# Changing a minibinder against a DUF6883 domain-containing protein

Target, a DUF6883 domain-containing protein from Rubrobacteraceae: MSTPGNPKPLPPAGWFASGEIDRRKFDEYLLSPTHPEGKHKLRLWESIFGIGVGNGARLEQLIRNQVGGGVVSERAPREDTRRFGVLIEDFEGPSGRGPVLTAWASDHGDYRELKPRLVTALPVVK

Starting binder, 75 residues: MISPEERNRILNEIERVLEEEFGDEALAAFIWTFGDMLKDEGLTKEEFMEKIVEQLRALGETDKVEAVRRVFERN

A model of the two together, with the target as the first chain:
Amino acid sequence: MSTPGNPKPLPPAGWFASGEIDRRKFDEYLLSPTHPEGKHKLRLWESIFGIGVGNGARLEQLIRNQVGGGVVSERAPREDTRRFGVLIEDFEGPSGRGPVLTAWASDHGDYRELKPRLVTALPVVK
Amino acid sequence: MISPEERNRILNEIERVLEEEFGDEALAAFIWTFGDMLKDEGLTKEEFMEKIVEQLRALGETDKVEAVRRVFERN
Repeated sequence: MSTPGNPKPLPPAGWFASGEIDRRKFDEYLLSPTHPEGKHKLRLWESIFGIGVGNGARLEQLIRNQVGGGVVSERAPREDTRRFGVLIEDFEGPSGRGPVLTAWASDHGDYRELKPRLVTALPVVK
Repeated sequence: MISPEERNRILNEIERVLEEEFGDEALAAFIWTFGDMLKDEGLTKEEFMEKIVEQLRALGETDKVEAVRRVFERN
């Protein structure tokens, strides 16, 4: 049961910069030309920002460098997992800029002792 | 114009559908937050739906468009 009227404070955006990022989410999905669903995300990353195949390490660093300036939001938790969005309103890539939404999860209830983990990062299309 | 209560109800149902029926927590997170970003734009319900559909198509998630339209039809 939720406790209305007293929302938990949001973590600072800087907390996400040290989060866990599984590079395979980039190289095997978001930036993969052969993944049946990921190839459509690759096209967006490439056309908007110039981030393409093989650039997983670069995308990771760009996210870490810029997520601390983002706008944090939180969805209702799932069991003990808190779930966050961090909108980077003007994400700067090698050849363009625009909004990028990152989604994060923090498993188990002691948020101070656990790093959040990246669930996904996607360009917002206008 | 879509009310805050109607918007939130629709977004929560879209989230549930994407997570539970399609197993796509990442897309659910994205769409919910994107829809919440539109709250101050003064959109009609139809305009709000079409903006969400545009995101789904841009992401190559066309197989989810009909399910999302059905959420709007029910709500």

The target site includes three arginines (R75, R78, R83), a largely nonpolar strand surface (L87, L101, A103, V119, T120, L122, P123), a tail (V124, V125, K126) and helical residues such as E37, K41 and L44.

All structures and outcomes here are computed predictions, and none is measured in an experiment. Each variant makes one change to the parent sequence, meaning the best binder so far.

## 1. A to I at position 29

Binder A29, in helix 2, only grazes target R75, L101 and A103. Does binding go down with isoleucine here?

Result: Yes, predicted binding falls sharply, and the parent stays. No reliable complex emerges, perhaps because a rigid, branched side chain cannot fit where alanine sits.

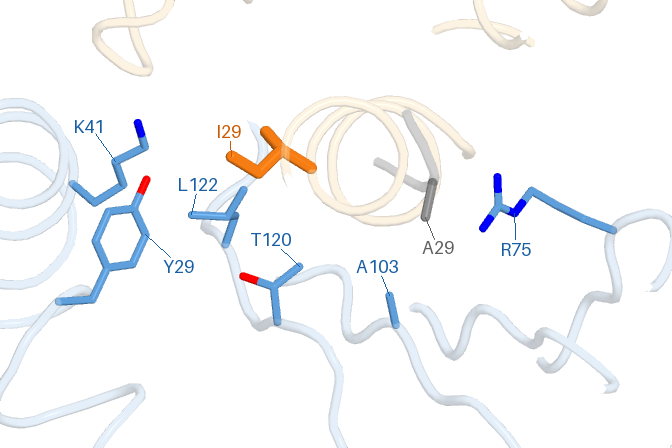
A to I at position 29, laid onto the parent's pose, with the old side chain gray, the new one orange and target residues, including R75 and A103, blue. In every panel, a dashed line is a polar contact in that particular model; only those that persist from model to model count as bonds in the text.

## 2. L to E at position 59

Binder L59, in helix 3, rests against target K41 and L122, and its backbone hydrogen-bonds to K41. Does glutamate make a better or a worse binder?

Result: A far worse one, by prediction, so the change is dropped. The binder cannot be placed with confidence. Burying a charge beside target L122 probably costs more than any attraction to K41 repays.

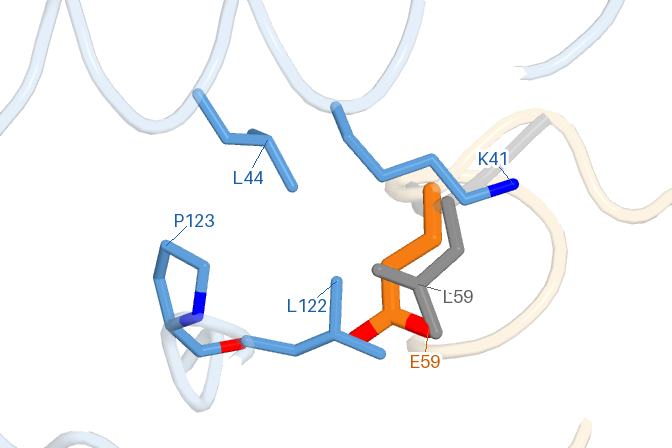
L to E at position 59, laid onto the parent's pose near target K41 and L122.

## 3. A to I at position 26

Binder A26, in helix 2, sits against target T120. Is isoleucine likely to hurt the interaction?

Result: Yes, it is predicted to hurt, and alanine stays. Binder I26 still touches only T120, suggesting added bulk without useful new packing.

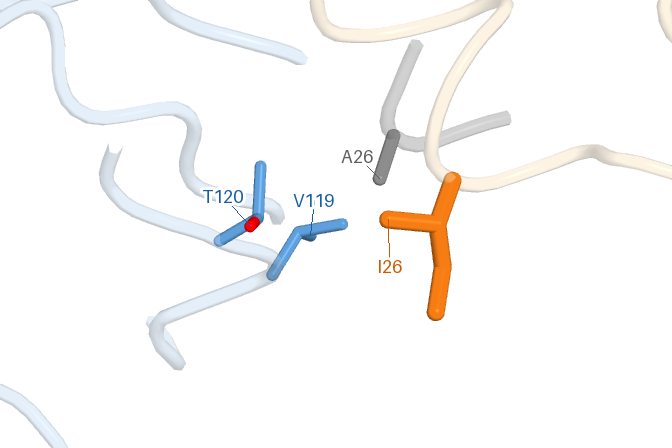
A to I at position 26, with target V119 and T120.

## 4. A to R at position 29

Binder A29 lies at the edge of contact with target R75, L101 and A103. Does arginine make the binder weaker?

Result: Yes, modelled binding is weaker, and the parent stands. Binder R29 reaches target V119 but approaches R78 and R83, while several other contacts rearrange. Its flexible chain may escape the tight space more easily than isoleucine, at the price of charge repulsion.

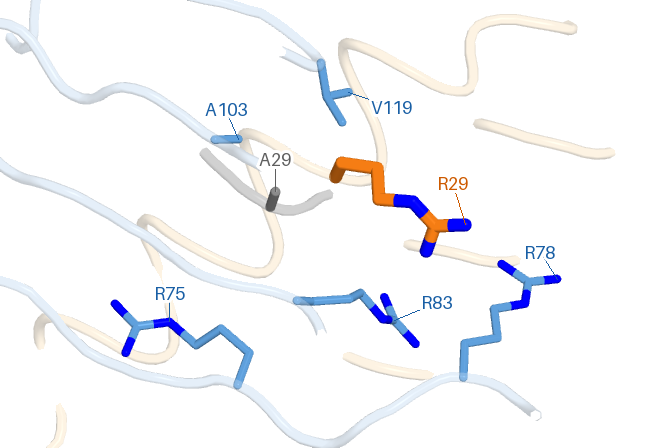
A to R at position 29, with target R78, R83 and V119.

## 5. E to H at position 54

Binder E54, in helix 3, has no lasting contact with the target. Imagine histidine in its place: how would affinity compare?

Result: Predicted affinity is higher, and this variant becomes the parent sequence. Binder H54 lies against target V125 and hydrogen-bonds to the K126 backbone. Binder Q55 trades its packing against V125 for a hydrogen bond to the target P123 backbone. A firmer hold on the tail plausibly explains the gain.

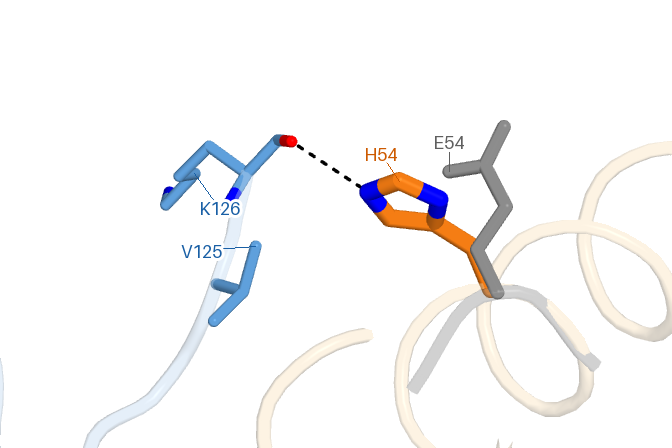
E to H at position 54, with target V125 and K126.

## 6. A to E at position 26

Binder A26 still touches target T120. Does binding drop after a change to glutamate?

Result: No, computed binding stays about level, and alanine is retained. Binder E26 forms a salt bridge with target K25, contacts V119 and T120, and hydrogen-bonds to T120. The cost of stripping water from the carboxylate may cancel these gains.

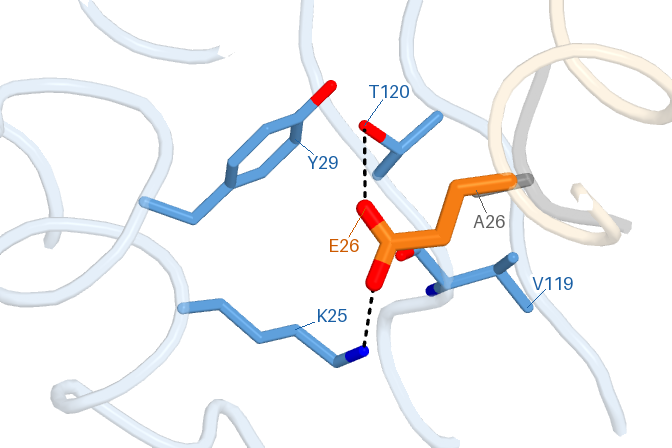
A to E at position 26, with target K25, V119 and T120.

## 7. F to Y at position 30

Binder F30, in helix 2, nestles among target L101, L122 and V124. Is the binder better or worse with tyrosine?

Result: Neither; the prediction is comparable, and the parent stays. Binder Y30 keeps target L101 and L122, loses V124 and hydrogen-bonds to the P123 backbone. Binder Q55 loses its own bond to that backbone, so one bond may simply replace another.

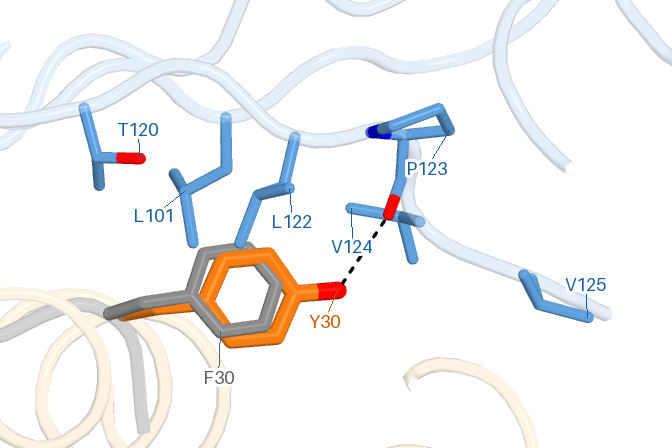
F to Y at position 30, with target L101, L122 and P123.

## 8. A to S at position 58

Binder A58, in helix 3, touches target V125, and its backbone hydrogen-bonds to target R43. Is serine likely to harm binding?

Result: Yes, the predicted harm is severe, and the change is discarded. No dependable pose is found. A hydroxyl may be poorly accommodated against valine, and serine also favors helices less than alanine does.

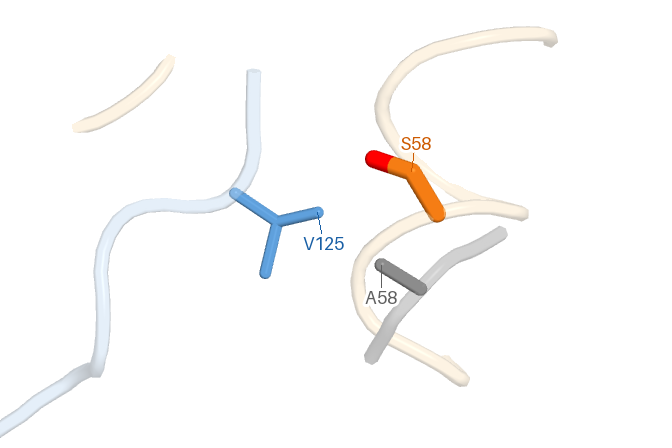
A to S at position 58, with target V125.

## 9. A to H at position 26

The methyl group of binder A26 meets target T120. Does histidine weaken the binder?

Result: Yes, it is predicted to be weaker, so A26 remains. Binder H26 touches target K25, Y29, L30 and T120, hydrogen-bonding to the last, and binder D24 gains contacts too. However, binder L59 loses target K41, and binder Q55 loses its bond to P123. The ring seems to win local contacts by displacing helix 3.

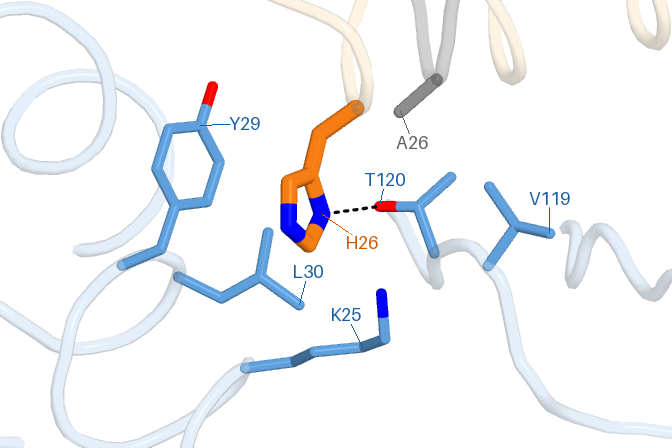
A to H at position 26, with target K25, Y29, L30 and T120.

## 10. Q to I at position 55

Binder Q55, in helix 3, hydrogen-bonds to the backbone of target P123 and V125 and leans on V124. How would a version with isoleucine compare?

Result: Its computed affinity is much lower, and glutamine stays. Binder I55 keeps the V124 contact, but its side chain cannot form hydrogen bonds. Losing both probably loosens the hold on the tail.

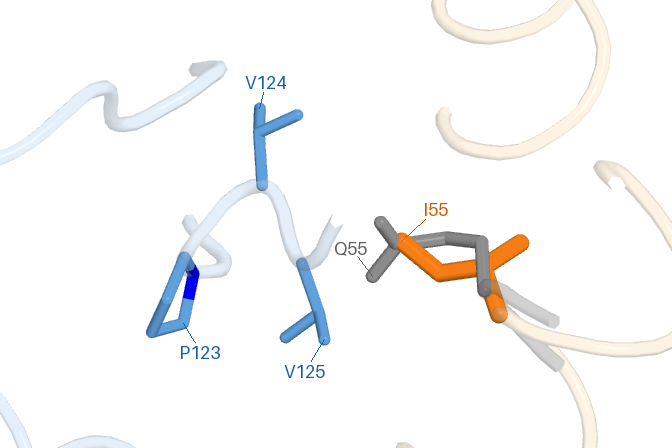
Q to I at position 55, with target P123, V124 and V125.

## 11. M to L at position 37

Binder M37, in helix 2, contacts target L87 and V124. Does binding fall with leucine?

Result: No, predicted binding holds roughly steady, and the parent is kept. Binder L37 retains target L87 and exchanges V124 for L101, apparently an even trade of nonpolar contacts.

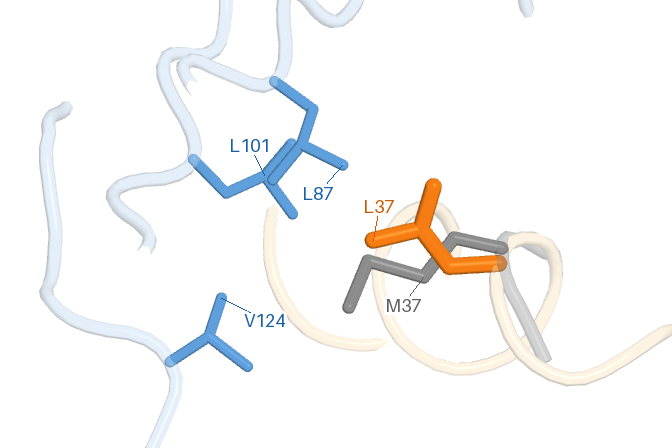
M to L at position 37, with target L87, L101 and V124.

## 12. A to G at position 28

Binder A28, in helix 2, just brushes target R75. Does glycine improve or worsen the binder?

Result: Neither; modelled binding is similar, and alanine stays. Binder G28 is equally peripheral, so the methyl group probably contributes little. New salt bridges, from binder E25 to target R78 and binder K64 to target E37, bring no evident net benefit.

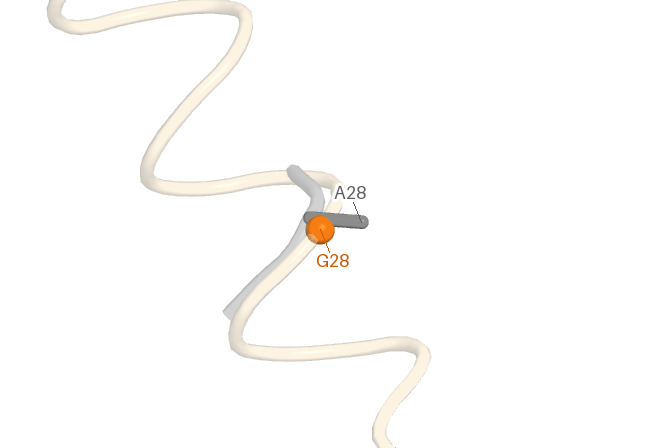
A to G at position 28, with no target residue near enough to draw.

## 13. E to K at position 61

Binder E61, in a loop, forms a salt bridge with target K41 but lies near the similarly negative target E37. Is lysine likely to hurt?

Result: Yes, it is expected to hurt greatly, and the parent stands. Binder K61 pairs with E37 but puts positive charge beside K41, which loses its contacts with binder L59. Target K41 appears to be the more valuable partner.

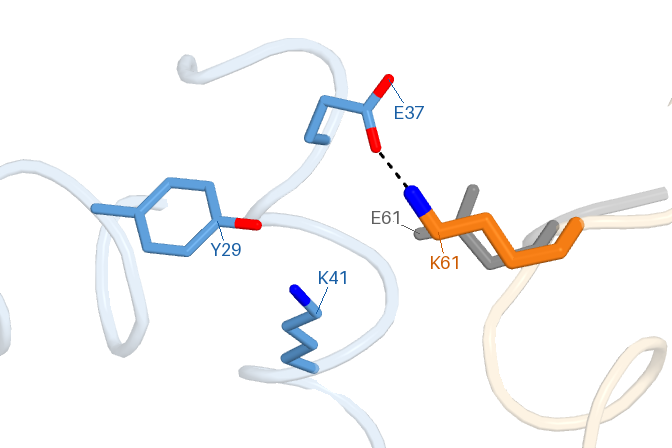
E to K at position 61, with target E37 and K41.

## 14. L to W at position 59

Binder L59 fits against target K41 and L122, with a backbone hydrogen bond to K41. Does tryptophan make binding weaker?

Result: Yes, far weaker in the prediction, so leucine remains. Binder W59 touches target L44 and L122 and bonds to the P123 backbone, but lets go of K41. Binder Q55 also loses its bond to P123. The large ring probably disrupts a fit suited to leucine.

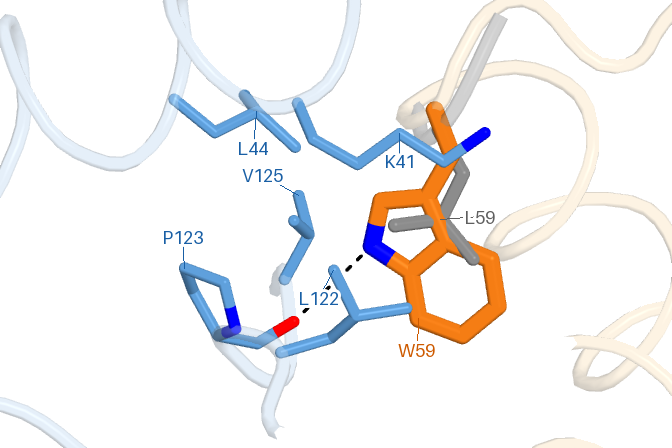
L to W at position 59, with target K41, L44, L122 and P123.

## 15. F to D at position 30

The ring of binder F30 covers target L101, L122 and V124. Suppose aspartate replaces it: how does affinity compare?

Result: Predicted affinity is far lower, and the change is dropped. No convincing complex forms in the model. Aspartate likely leaves a gap and brings charge into a hydrophobic patch that phenylalanine and tyrosine can both cover.

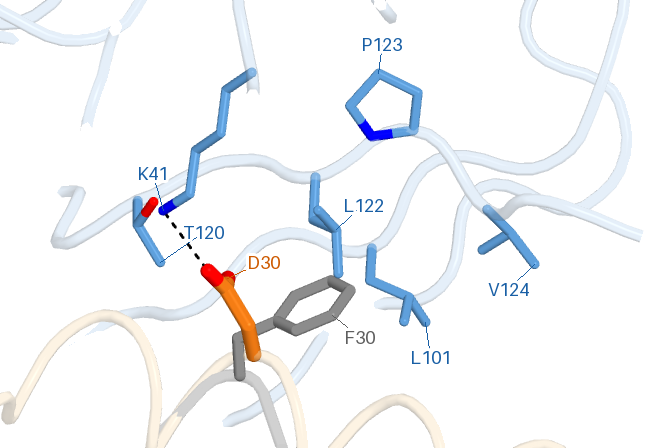
F to D at position 30, with target L101, L122 and V124.

## 16. T to N at position 33

Binder T33, in helix 2, rests on target L101. Does binding decline with asparagine?

Result: No, predicted binding rises instead, and this variant, which also carries H54, becomes the parent sequence. Binder N33 touches the same target leucine, so the contacts do not explain the gain.

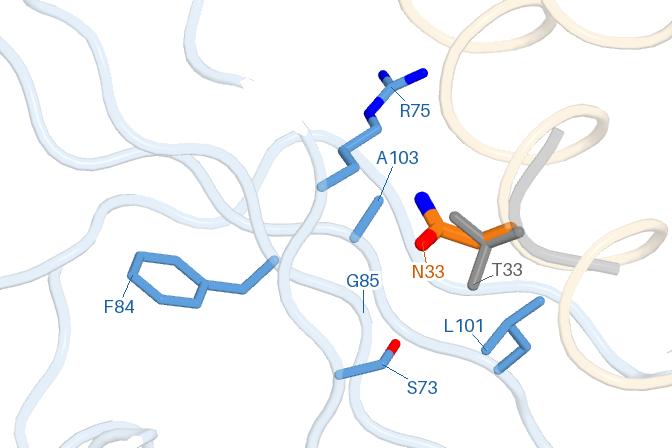
T to N at position 33, with target G85, L101 and A103.

## 17. E to K at position 15

Binder E15, in helix 1, forms salt bridges with target R75, R78 and R83. Does lysine give a better or a worse binder?

Result: A much worse one, as computed, and glutamate stays. Binder K15 loses those bridges and sits near R78 and R83. Repulsion probably outweighs a new hydrogen bond from binder N33 to the target G85 backbone.

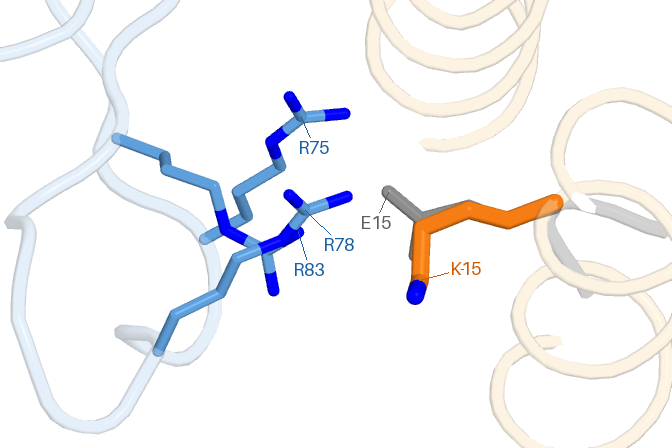
E to K at position 15, with target R75, R78 and R83.

## 18. A to R at position 58

Binder A58 lies against target V125. Is arginine likely to damage the interaction?

Result: Yes, the predicted damage is large, and the parent is retained. The binder's placement becomes uncertain. Together with the serine variant, this suggests a need for a small, nonpolar side chain.

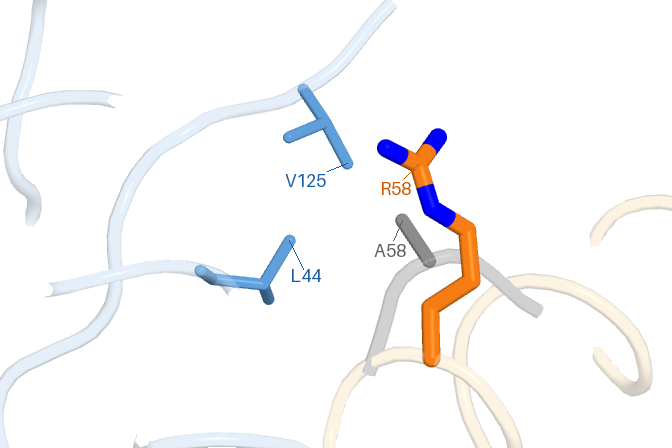
A to R at position 58, with target L44 and V125.

## 19. E to Y at position 19

Binder E19, in helix 1, makes a salt bridge with target R78. Is the binder weaker with tyrosine?

Result: Yes, it is predicted to be much weaker, so E19 stays. No trustworthy pose emerges. A neutral ring cannot replace the salt bridge, which may help anchor helix 1.

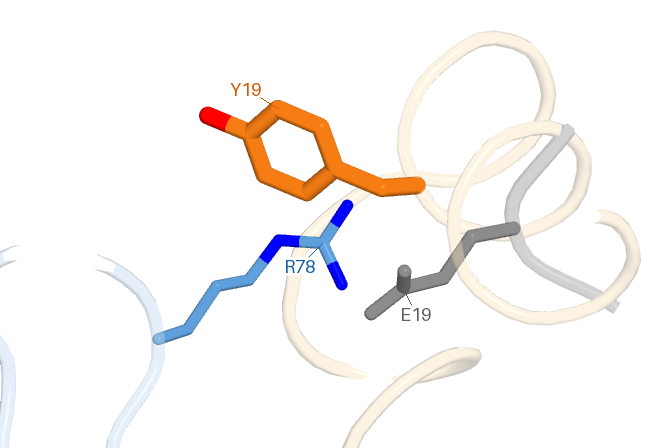
E to Y at position 19, with target R78.

## What the target wants from a binder

The best design overall: MISPEERNRILNEIERVLEEEFGDEALAAFIWNFGDMLKDEGLTKEEFMEKIVHQLRALGETDKVEAVRRVFERN

It carries E to H at position 54 and T to N at position 33. Its interface is modelled with confidence, and its predicted binding is far better than that of the starting binder.

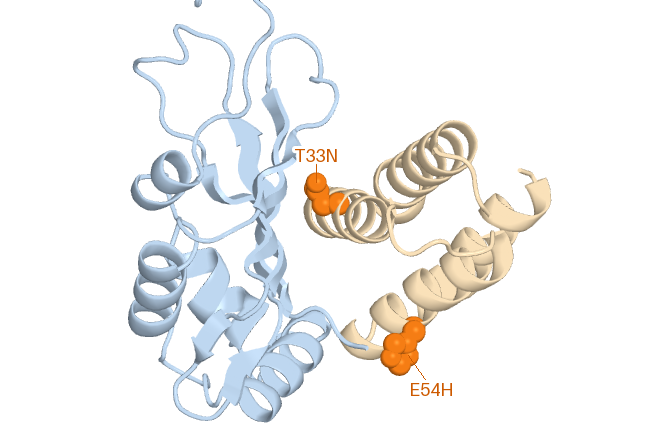
The final complex, with the target pale blue, the binder pale orange and the changed side chains, N33 and H54, as orange spheres.

The predictions favor acidic binder residues facing the target's positive charges: E15 and E19 at the arginines, and E61 at K41. On the nonpolar surface, they favor an aromatic ring at binder position 30, leucine at 59, and methionine or leucine at 37. Along the target's tail, binder H54 and Q55 supply side-chain hydrogen bonds to the backbone, while A58 offers a small nonpolar contact. Asparagine is preferred to threonine at 33, for reasons that remain unclear.

The predictions disfavor reversing the charge at binder position 15 or 61, removing it at 19, placing an acid at 30 or 59, and giving up the hydrogen bonds at 55. They also disfavor extra bulk at 29, 58 and 59. Position 26 tolerates glutamate but fares worse with isoleucine or histidine, a reminder that added contacts need not improve predicted binding.